# Side-chain swaps in a minibinder against ribosomal silencing factor RsfS

Target, RsfS from Chloroflexota: MNQSLRDAAQDARLAVDLASEAIASDILLLDISTSSDFADYFVIMSASSVRQINSLSESIDKGLRDSGLTRHHKEGIASSGWVLLDFGDLIIHIFGIEQREHYNLESAWSQATEVIRLQ

Starting binder, 67 residues: NLNVEDLKTPPDLFMAVLNMLAKIKREKGKISDEDREIALEILDKLEKAGFKNPYIIERLREAVERR

Predicted starting complex, target first:
């Protein structure tokens, strides 16, 4: 019926809400559309354990799927401290706390627009 | 500057791809000879590691092959 006009900004905000509900910390939504050709948004978050990385990954994947968004790829493994969920225009990064500091992804993308930051 | 010999794991390599793509975009799609060589080394290491995200890796490959 309705052609699904995917609004990546709405999807990104939903991902932030899902992460916050699942008690992720240091949640950051970046608009990278002017800094990349491959996606429009990063959502970056910290998890306190391997178990929480897995739980966040499942909760976000399910919540976005229930809203009509299909994941293209999943990269990384929770035991490495990094998981990436690739939904096309929206890319989710789930880091362990140490790995968040180590990879320092948000610093490398410092020209991107910070849309949301939740502690 | 990125030092490719410090990129030891698939997450390190993937982060390097993302960071190189951001750099190329800041430079309006232009890639220096030095950055092209670095990108080629990153791509070679990812291929040998069997990394499976074709969308993002392919963006870097396309940028390297473009003049």
């Amino acid at each position: 019926m309705n052609q699904s006009l995917r609004d990546a900004a709405q999807d990104a905000r939903l991902a932030v809400d899902l992460a916050s509900e699942a008690i992720a910390s240091d949640i950051l939504l970046l608009d990278i559309s002017t800094s990349s050709d491959f996606a429009d948004y990063f959502v970056i978050m910290s998890a306190s354990s391997v178990r929480q990385i897995n739980s966040l990954s499942e909760s976000i994947d399910k919540g976005l799927r229930d809203s009509g968004l299909t994941r293209h790829h999943k990269e990384g493994i929770a035991s490495s401290g990094w998981v990436l969920l690739d939904f096309g225009d929206l890319i989710i990064h789930i880091f362990g706390i140490e790995q968040r500091e180590h990879y320092n992804l948000e610093s490398a993308w410092s020209q991107a627009t910070e849309v949301i930051r939740l502690q | 500057n990125l030092n490719v010999e410090d990129l030891k794991t698939p997450p390190d390599l993937f982060m390097a791809v993302l960071n190189m793509l951001a750099k190329i975009k800041r430079e309006k799609g232009k890639i220096s000879d030095e950055d092209r060589e670095i990108a080629l080394e990153i791509l070679d290491k990812l291929e040998k590691a069997g990394f499976k995200n074709p969308y993002i890796i392919e963006r870097l490959r396309e940028a390297v092959e473009r003049r």

The site on RsfS combined hydrophobic side chains (F38, F42, W82, L84, F95, Y103, W109) with polar ones, including the acids D37 and E75. Binder helix 1 covered most of the hydrophobic surface, while a loop and helix 3 reached target F38, H72, H73 and E75.

All structures and effects on binding came from a computer model, with none measured. Each mutant was made from and compared with the reference, the best design up to that point.

## 1. D12H, N19V, R26T and K52H

Together, D12H, N19V, R26T and K52H were predicted to weaken binding and were dropped. Binder R26 had rested against target Q111, whereas the other replaced residues only grazed the site. The mutant could not be placed reliably on the target, leaving the cause unresolved.

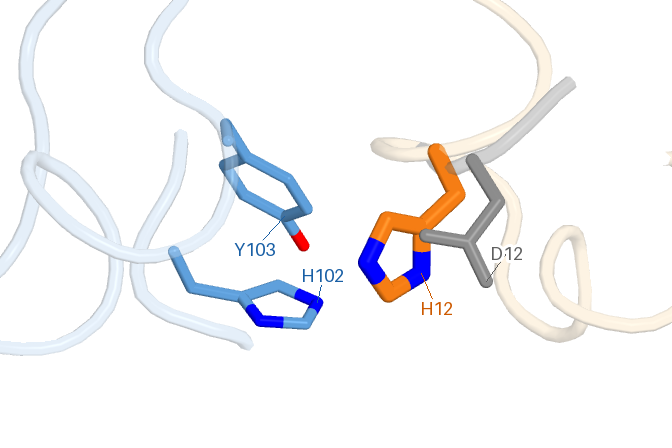
Binder D12H, with the old side chain in gray, the new one in orange, and target H102 and Y103 in blue. Here and below, any dashes link polar atoms that lie close in one sampled model; the text counts only contacts that most of the models share.

## 2. L21D, R26E, P54W and Y55F

The mutant carrying L21D, R26E, P54W and Y55F was predicted to bind worse and was set aside. Its position on the target was uncertain. Binder L21 had covered target F38, so an aspartate beside that nonpolar ring may have been costly, although any of the swaps could have contributed.

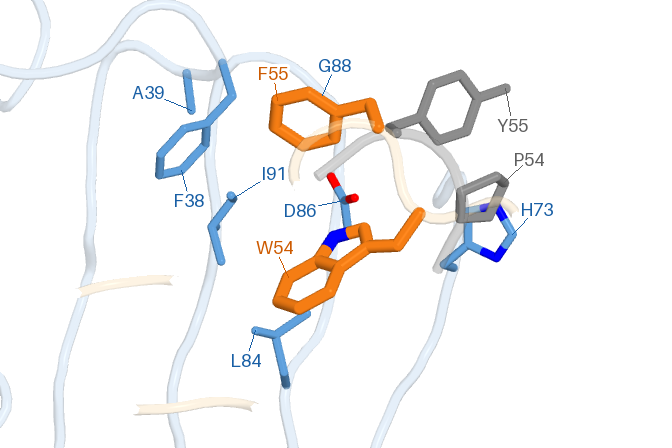
Binder P54W and Y55F near target F38, H73 and D86.

## 3. P11R, F14Y, L18F and K52I

With P11R, F14Y, L18F and K52I, the design was expected to be a weaker binder and was not kept. Binder P11 and F14 had met target W82, and binder L18 had met target F38 and F42. Larger side chains may have crowded this aromatic surface, but no dependable complex emerged to show it.

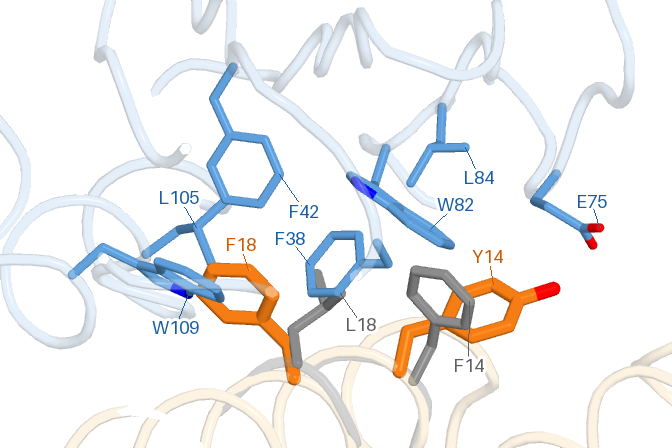
Binder L18F and F14Y beside target F38, F42, W82 and L84.

## 4. F14K and N19K

F14K with N19K left predicted binding about the same, and the reference stood. Binder K14 retained the phenylalanine's contacts with target W82 and L84 and added a salt bridge to target E75, as lysine's hydrocarbon stem and charged tip allow. Binder K19 only skimmed target A108. Losses elsewhere, including binder M15's contact with target F95, may have offset the gains.

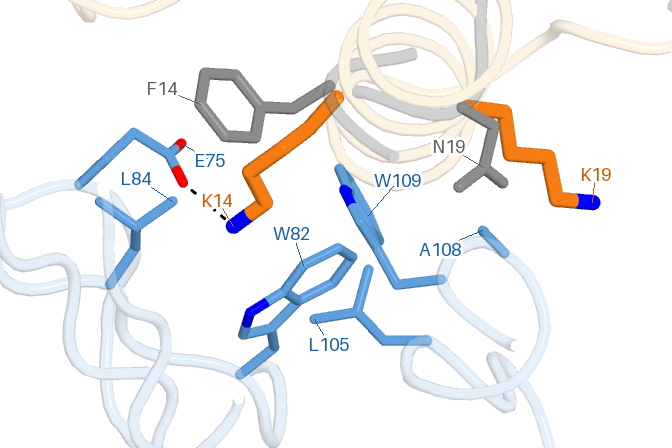
Binder F14K and N19K with target E75, W82, L84 and A108.

## 5. F14D, K25R, P54R and I56T

The combination of F14D, K25R, P54R and I56T was predicted to bind worse and was discarded. Without a reliable complex, the reason could only be inferred. F14D put a short acid where a ring had met target W82 and L84, I56T made a partner of target F38 more polar, and K25R altered the residue paired with target D37.

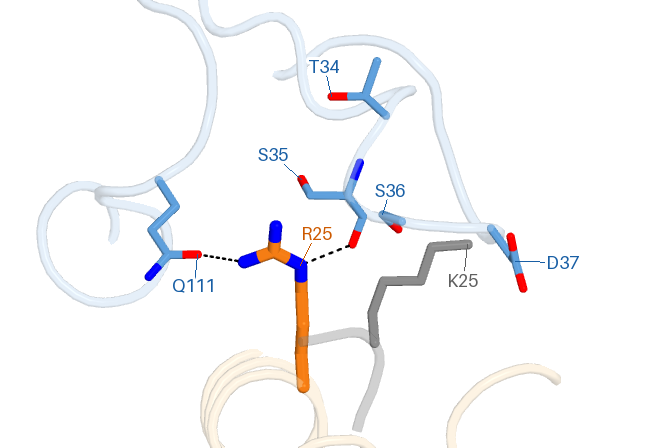
Binder K25R near target S35, S36 and D37.

## 6. P11A and M15I

P11A and M15I were predicted to strengthen binding greatly, and this mutant became the reference. The partners were unchanged: target W82 and Y103 for both positions, plus target F95 for position 15. Nearby, binder F14 gained contact with target E75, and binder N19 and R26 reached target A108. Alanine and branched isoleucine may have seated helix 1 better on the aromatic rings, but neither swap was tested alone.

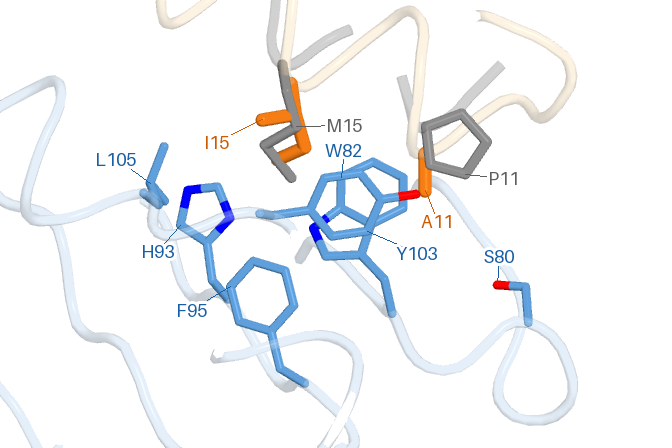
Binder M15I and P11A with target W82, F95 and Y103.

## 7. Y55W

Y55W made little difference to predicted binding and was not adopted. In the reference, binder Y55 lay against target F38. Tryptophan kept that contact and donated a hydrogen bond to target D86, but binder L18 lost target F42, possibly cancelling the benefit.

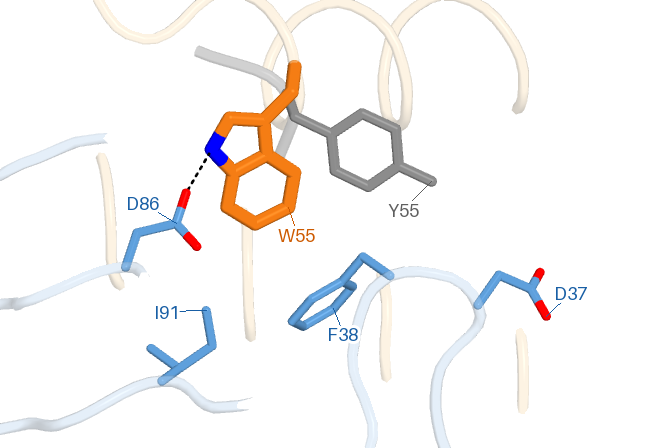
Binder Y55W beside target F38 and D86.

## 8. P54T

The P54T mutant was expected to be a stronger binder and replaced the reference. Threonine touched target H73 just as proline had. Elsewhere, binder Y55 gained a hydrogen bond to target D86 and binder T9 to target Y103, although other contacts disappeared, including binder R59's salt bridge with target D37. Removing the rigid proline may have let the loop and adjoining helix 3 settle more favorably.

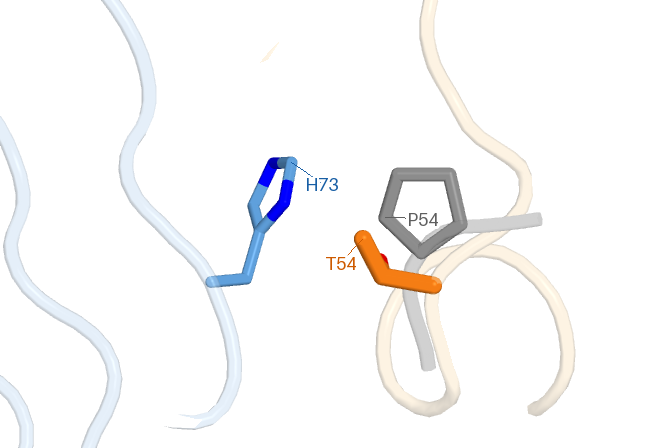
Binder P54T next to target H73.

## 9. A11F and Y55V

A11F plus Y55V was predicted to bind far worse, so the reference stayed. No trustworthy placement was found. Valine could not supply binder Y55's hydrogen bonds to target D86 and the G88 backbone, and phenylalanine may have been too bulky beside target W82 and Y103.

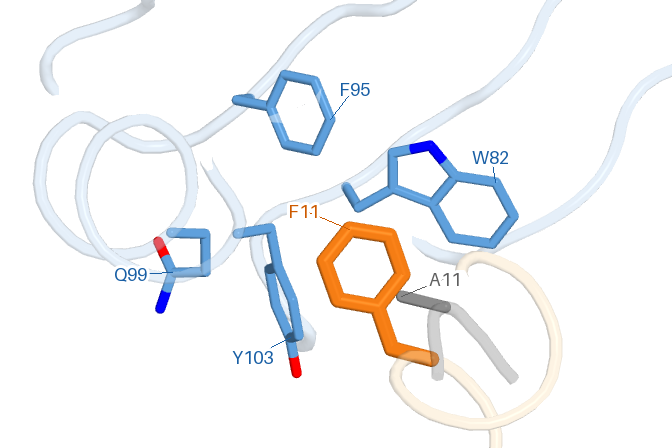
Binder A11F near target W82, F95 and Y103.

## 10. F14L and Y55F

Pairing F14L with Y55F was predicted to weaken binding sharply, and neither was kept. Binder L14 held target W82 but lost target E75 and L84. Binder F55 still touched target F38 and D86, yet without a hydroxyl it gave up the hydrogen bonds to target D86 and G88. Either loss could have mattered, conservative as both swaps looked.

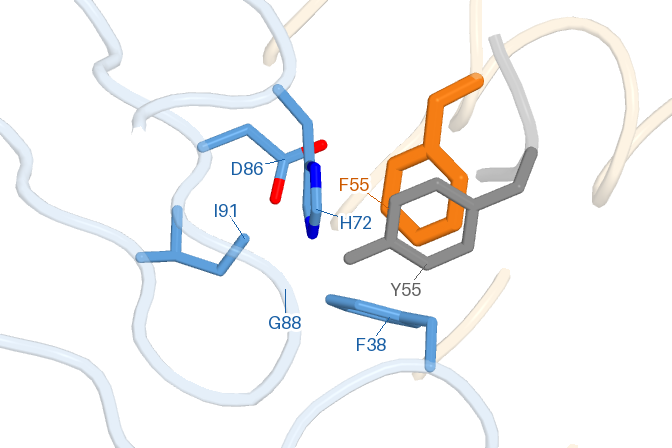
Binder Y55F with target F38, D86 and G88.

## 11. N19K and Y55R

The N19K and Y55R mutant was predicted to bind better and became the reference. Binder R55 replaced tyrosine's hydrogen bond to target D86 with a salt bridge and bonded to the backbone of target F38 and G88. At binder position 19, a hydrogen bond to target W109 gave way to one with the backbone of target Y103. Arginine suits an acid flanked by backbone carbonyls, though its contribution was not separated from the lysine's.

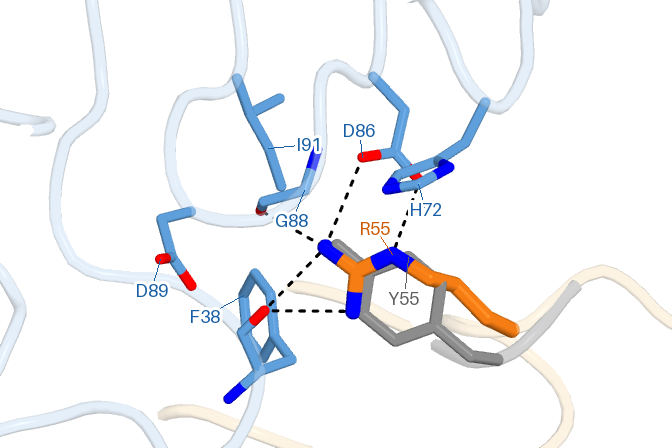
Binder Y55R with target F38, D86 and G88.

## 12. F51E and K52E

F51E and K52E yielded an expected weaker binder, which was set aside. Binder F51 had leaned on target E75, whereas neither glutamate held a lasting contact, and binder K25 lost some contact with target S36 and D37. Extra negative charge near target E75 may have been unfavorable.

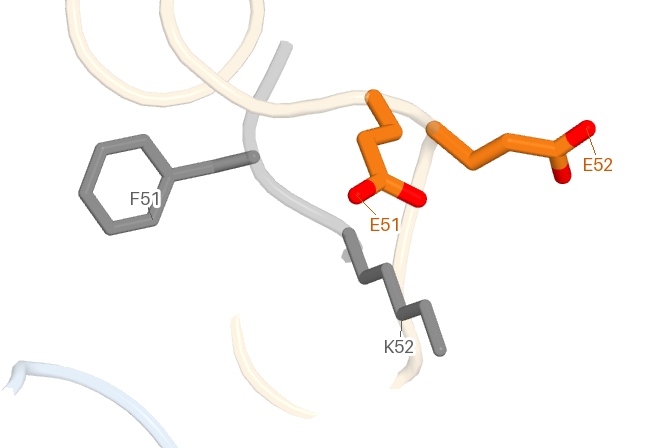
Binder F51E and K52E, with no target residue near enough to be drawn.

## 13. D12E and R59Q

Binding was predicted to weaken with D12E and R59Q, and the reference remained. Binder E12 still touched target Y103, and binder Q59 target F38. However, the original hydrogen bonds, from binder D12 to target Y103 and from binder R59 to the backbone of target D37, were gone, which plausibly explained the decline.

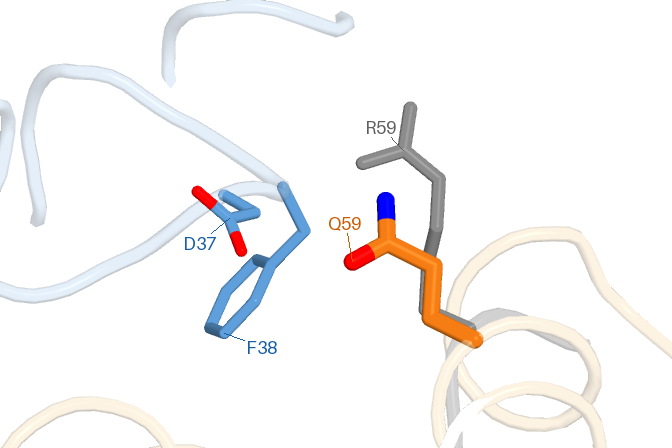
Binder R59Q beside target D37 and F38.

## 14. R26F and R55E

The R26F and R55E mutant was predicted to bind worse and was dropped. Binder F26 traded a hydrogen bond to the backbone of target A108 for contact with target Q111. Binder E55 lost arginine's salt bridge and backbone bonds and merely brushed target H72, consistent with repulsion from target D86.

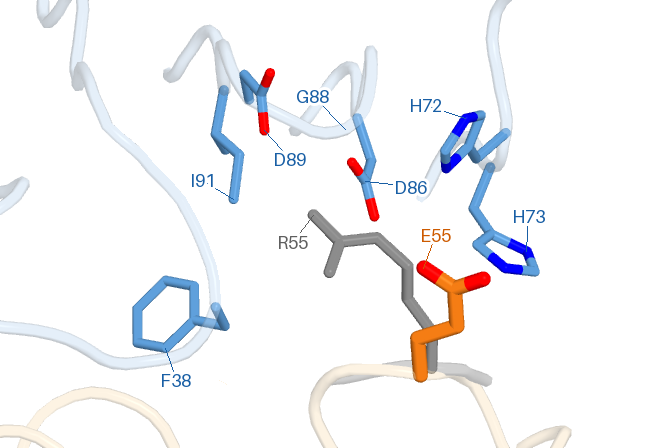
Binder R55E near target F38, H72, D86 and G88.

## 15. F14K, K28G, F51E and V64A

Together, F14K, K28G, F51E and V64A were predicted to strengthen binding, and all were carried forward. Binder K14 kept only target W82, binder E51 lost target E75, and binder positions 28 and 64 had no persistent contact before or after. Binder K19 gained target L105, and binder T54 gained target E75. These contacts did not clearly explain the improvement, particularly as F14K had appeared in a neutral mutant and F51E in a poorer one.

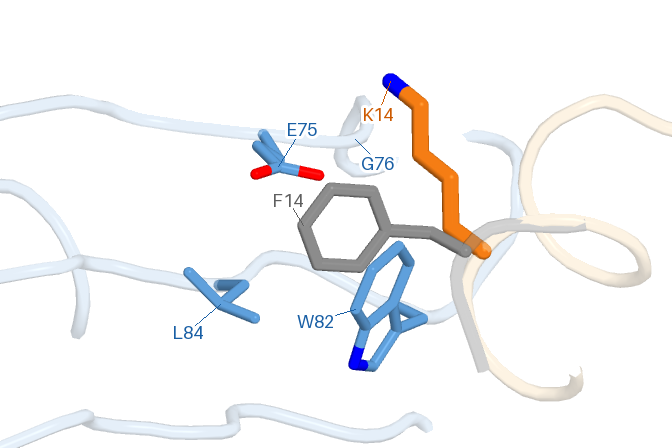
Binder F14K with target E75, W82 and L84.

## 16. T54H

The T54H mutant was predicted to bind about as well as the reference, which was retained. Binder T54 had hydrogen-bonded to target E75; histidine bonded to target D86 instead and touched target H73. One polar partner apparently substituted for another.

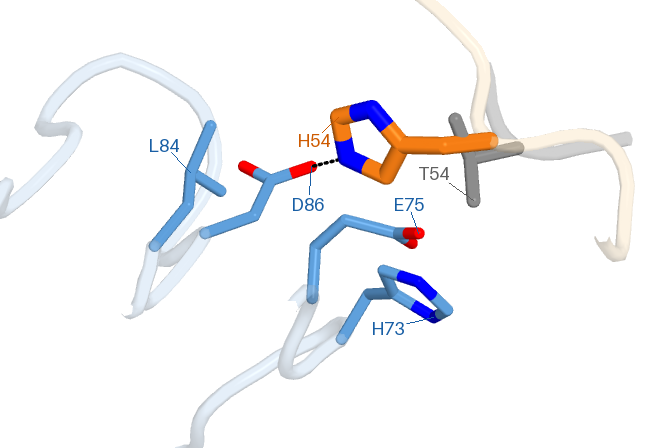
Binder T54H near target H73, E75 and D86.

## 17. D12K and A22W

With D12K and A22W, the design was expected to be a much weaker binder and was discarded. Binder A22 had sat against target A108 and W109, where tryptophan probably lacked room, and D12K replaced a hydrogen-bond partner of target Y103. The complex was too uncertain to confirm either explanation.

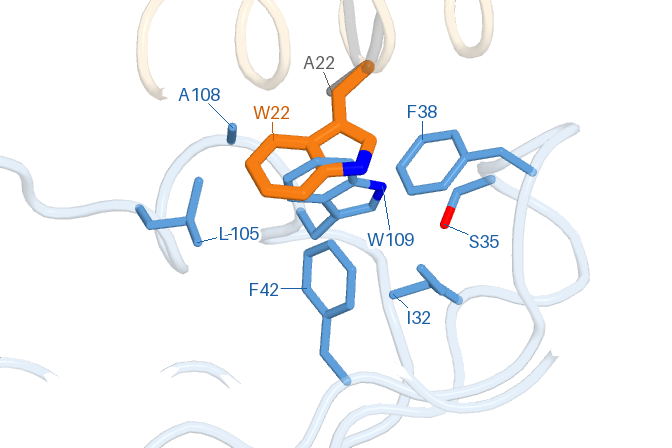
Binder A22W with target F38, L105, A108 and W109.

## 18. L18I and R55E

L18I and R55E were predicted to weaken binding severely, and neither was adopted. Binder I18 kept target L105 but exchanged target F38 for F42 and W109, while binder E55 made no stable contact. Both mutants containing R55E thus fared poorly, suggesting that an acid was ill-suited near target D86. The altered fit at position 18 may have deepened this loss.

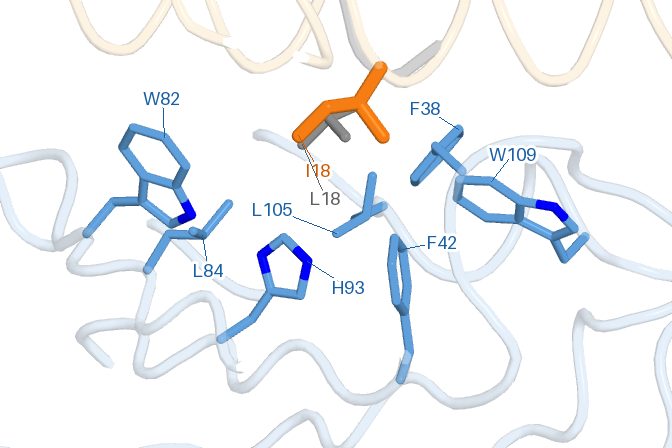
Binder L18I among target F38, F42, L105 and W109.

## 19. K14Q

K14Q left predicted binding essentially unchanged and was not taken up. Glutamine preserved the contact with target W82 and added a hydrogen bond to target E75, while binder T54 lost some contact with that acid. Positive charge therefore seemed dispensable at position 14.

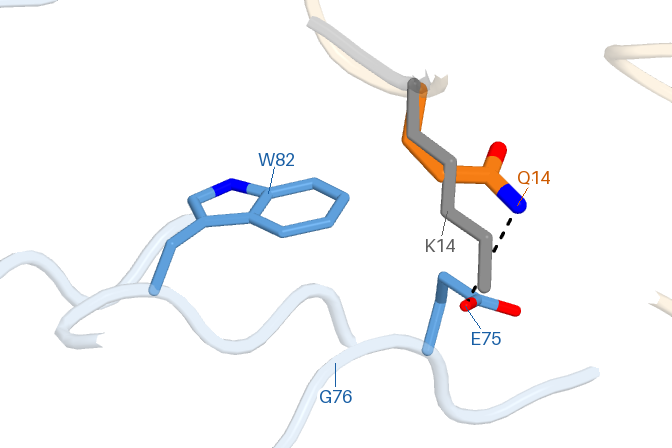
Binder K14Q beside target E75 and W82.

## The final design and what the predictions favored

Mutant 15 was the best overall and was predicted to bind far better than the starting design, with a confidently modelled interface. It carried P11A, F14K, M15I, N19K, K28G, F51E, P54T, Y55R and V64A.

Final binder: NLNVEDLKTPADLKIAVLKMLAKIKREGGKISDEDREIALEILDKLEKAGEKNTRIIERLREAAERR

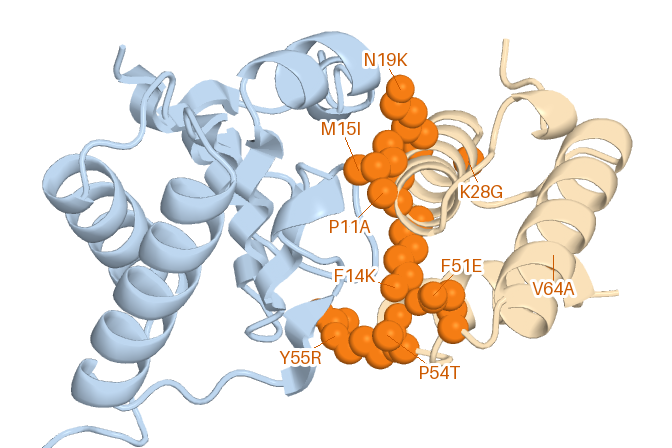
The final complex, with the target in pale blue, the binder in pale orange and side chains that differ from the start as orange spheres.

Along binder helix 1, the predictions favored small or medium nonpolar side chains: I15 against target W82, F95 and Y103, L18 and L21 against target F38, and alanine at positions 11 and 22. Binder I56 also covered target F38 from helix 3. Position 14 accepted phenylalanine, lysine or glutamine, each lying against target W82.

Around this core, the favored design made polar contacts through binder D12 and K19 to target Y103, binder K25 and R59 to target D37, and binder R26 to target A108. Threonine was preferred over proline at binder position 54, the only gain traced to a single swap. Position 55 did best with a hydrogen-bond donor for target D86, with arginine also engaging the nearby target backbone.

The predictions disfavored mutants with bulky residues at binder positions 11 or 22, replacements for L18, an acid at 21, or a side chain unable to donate a hydrogen bond at 55. Each of these cautions came from combined swaps and remained an inference.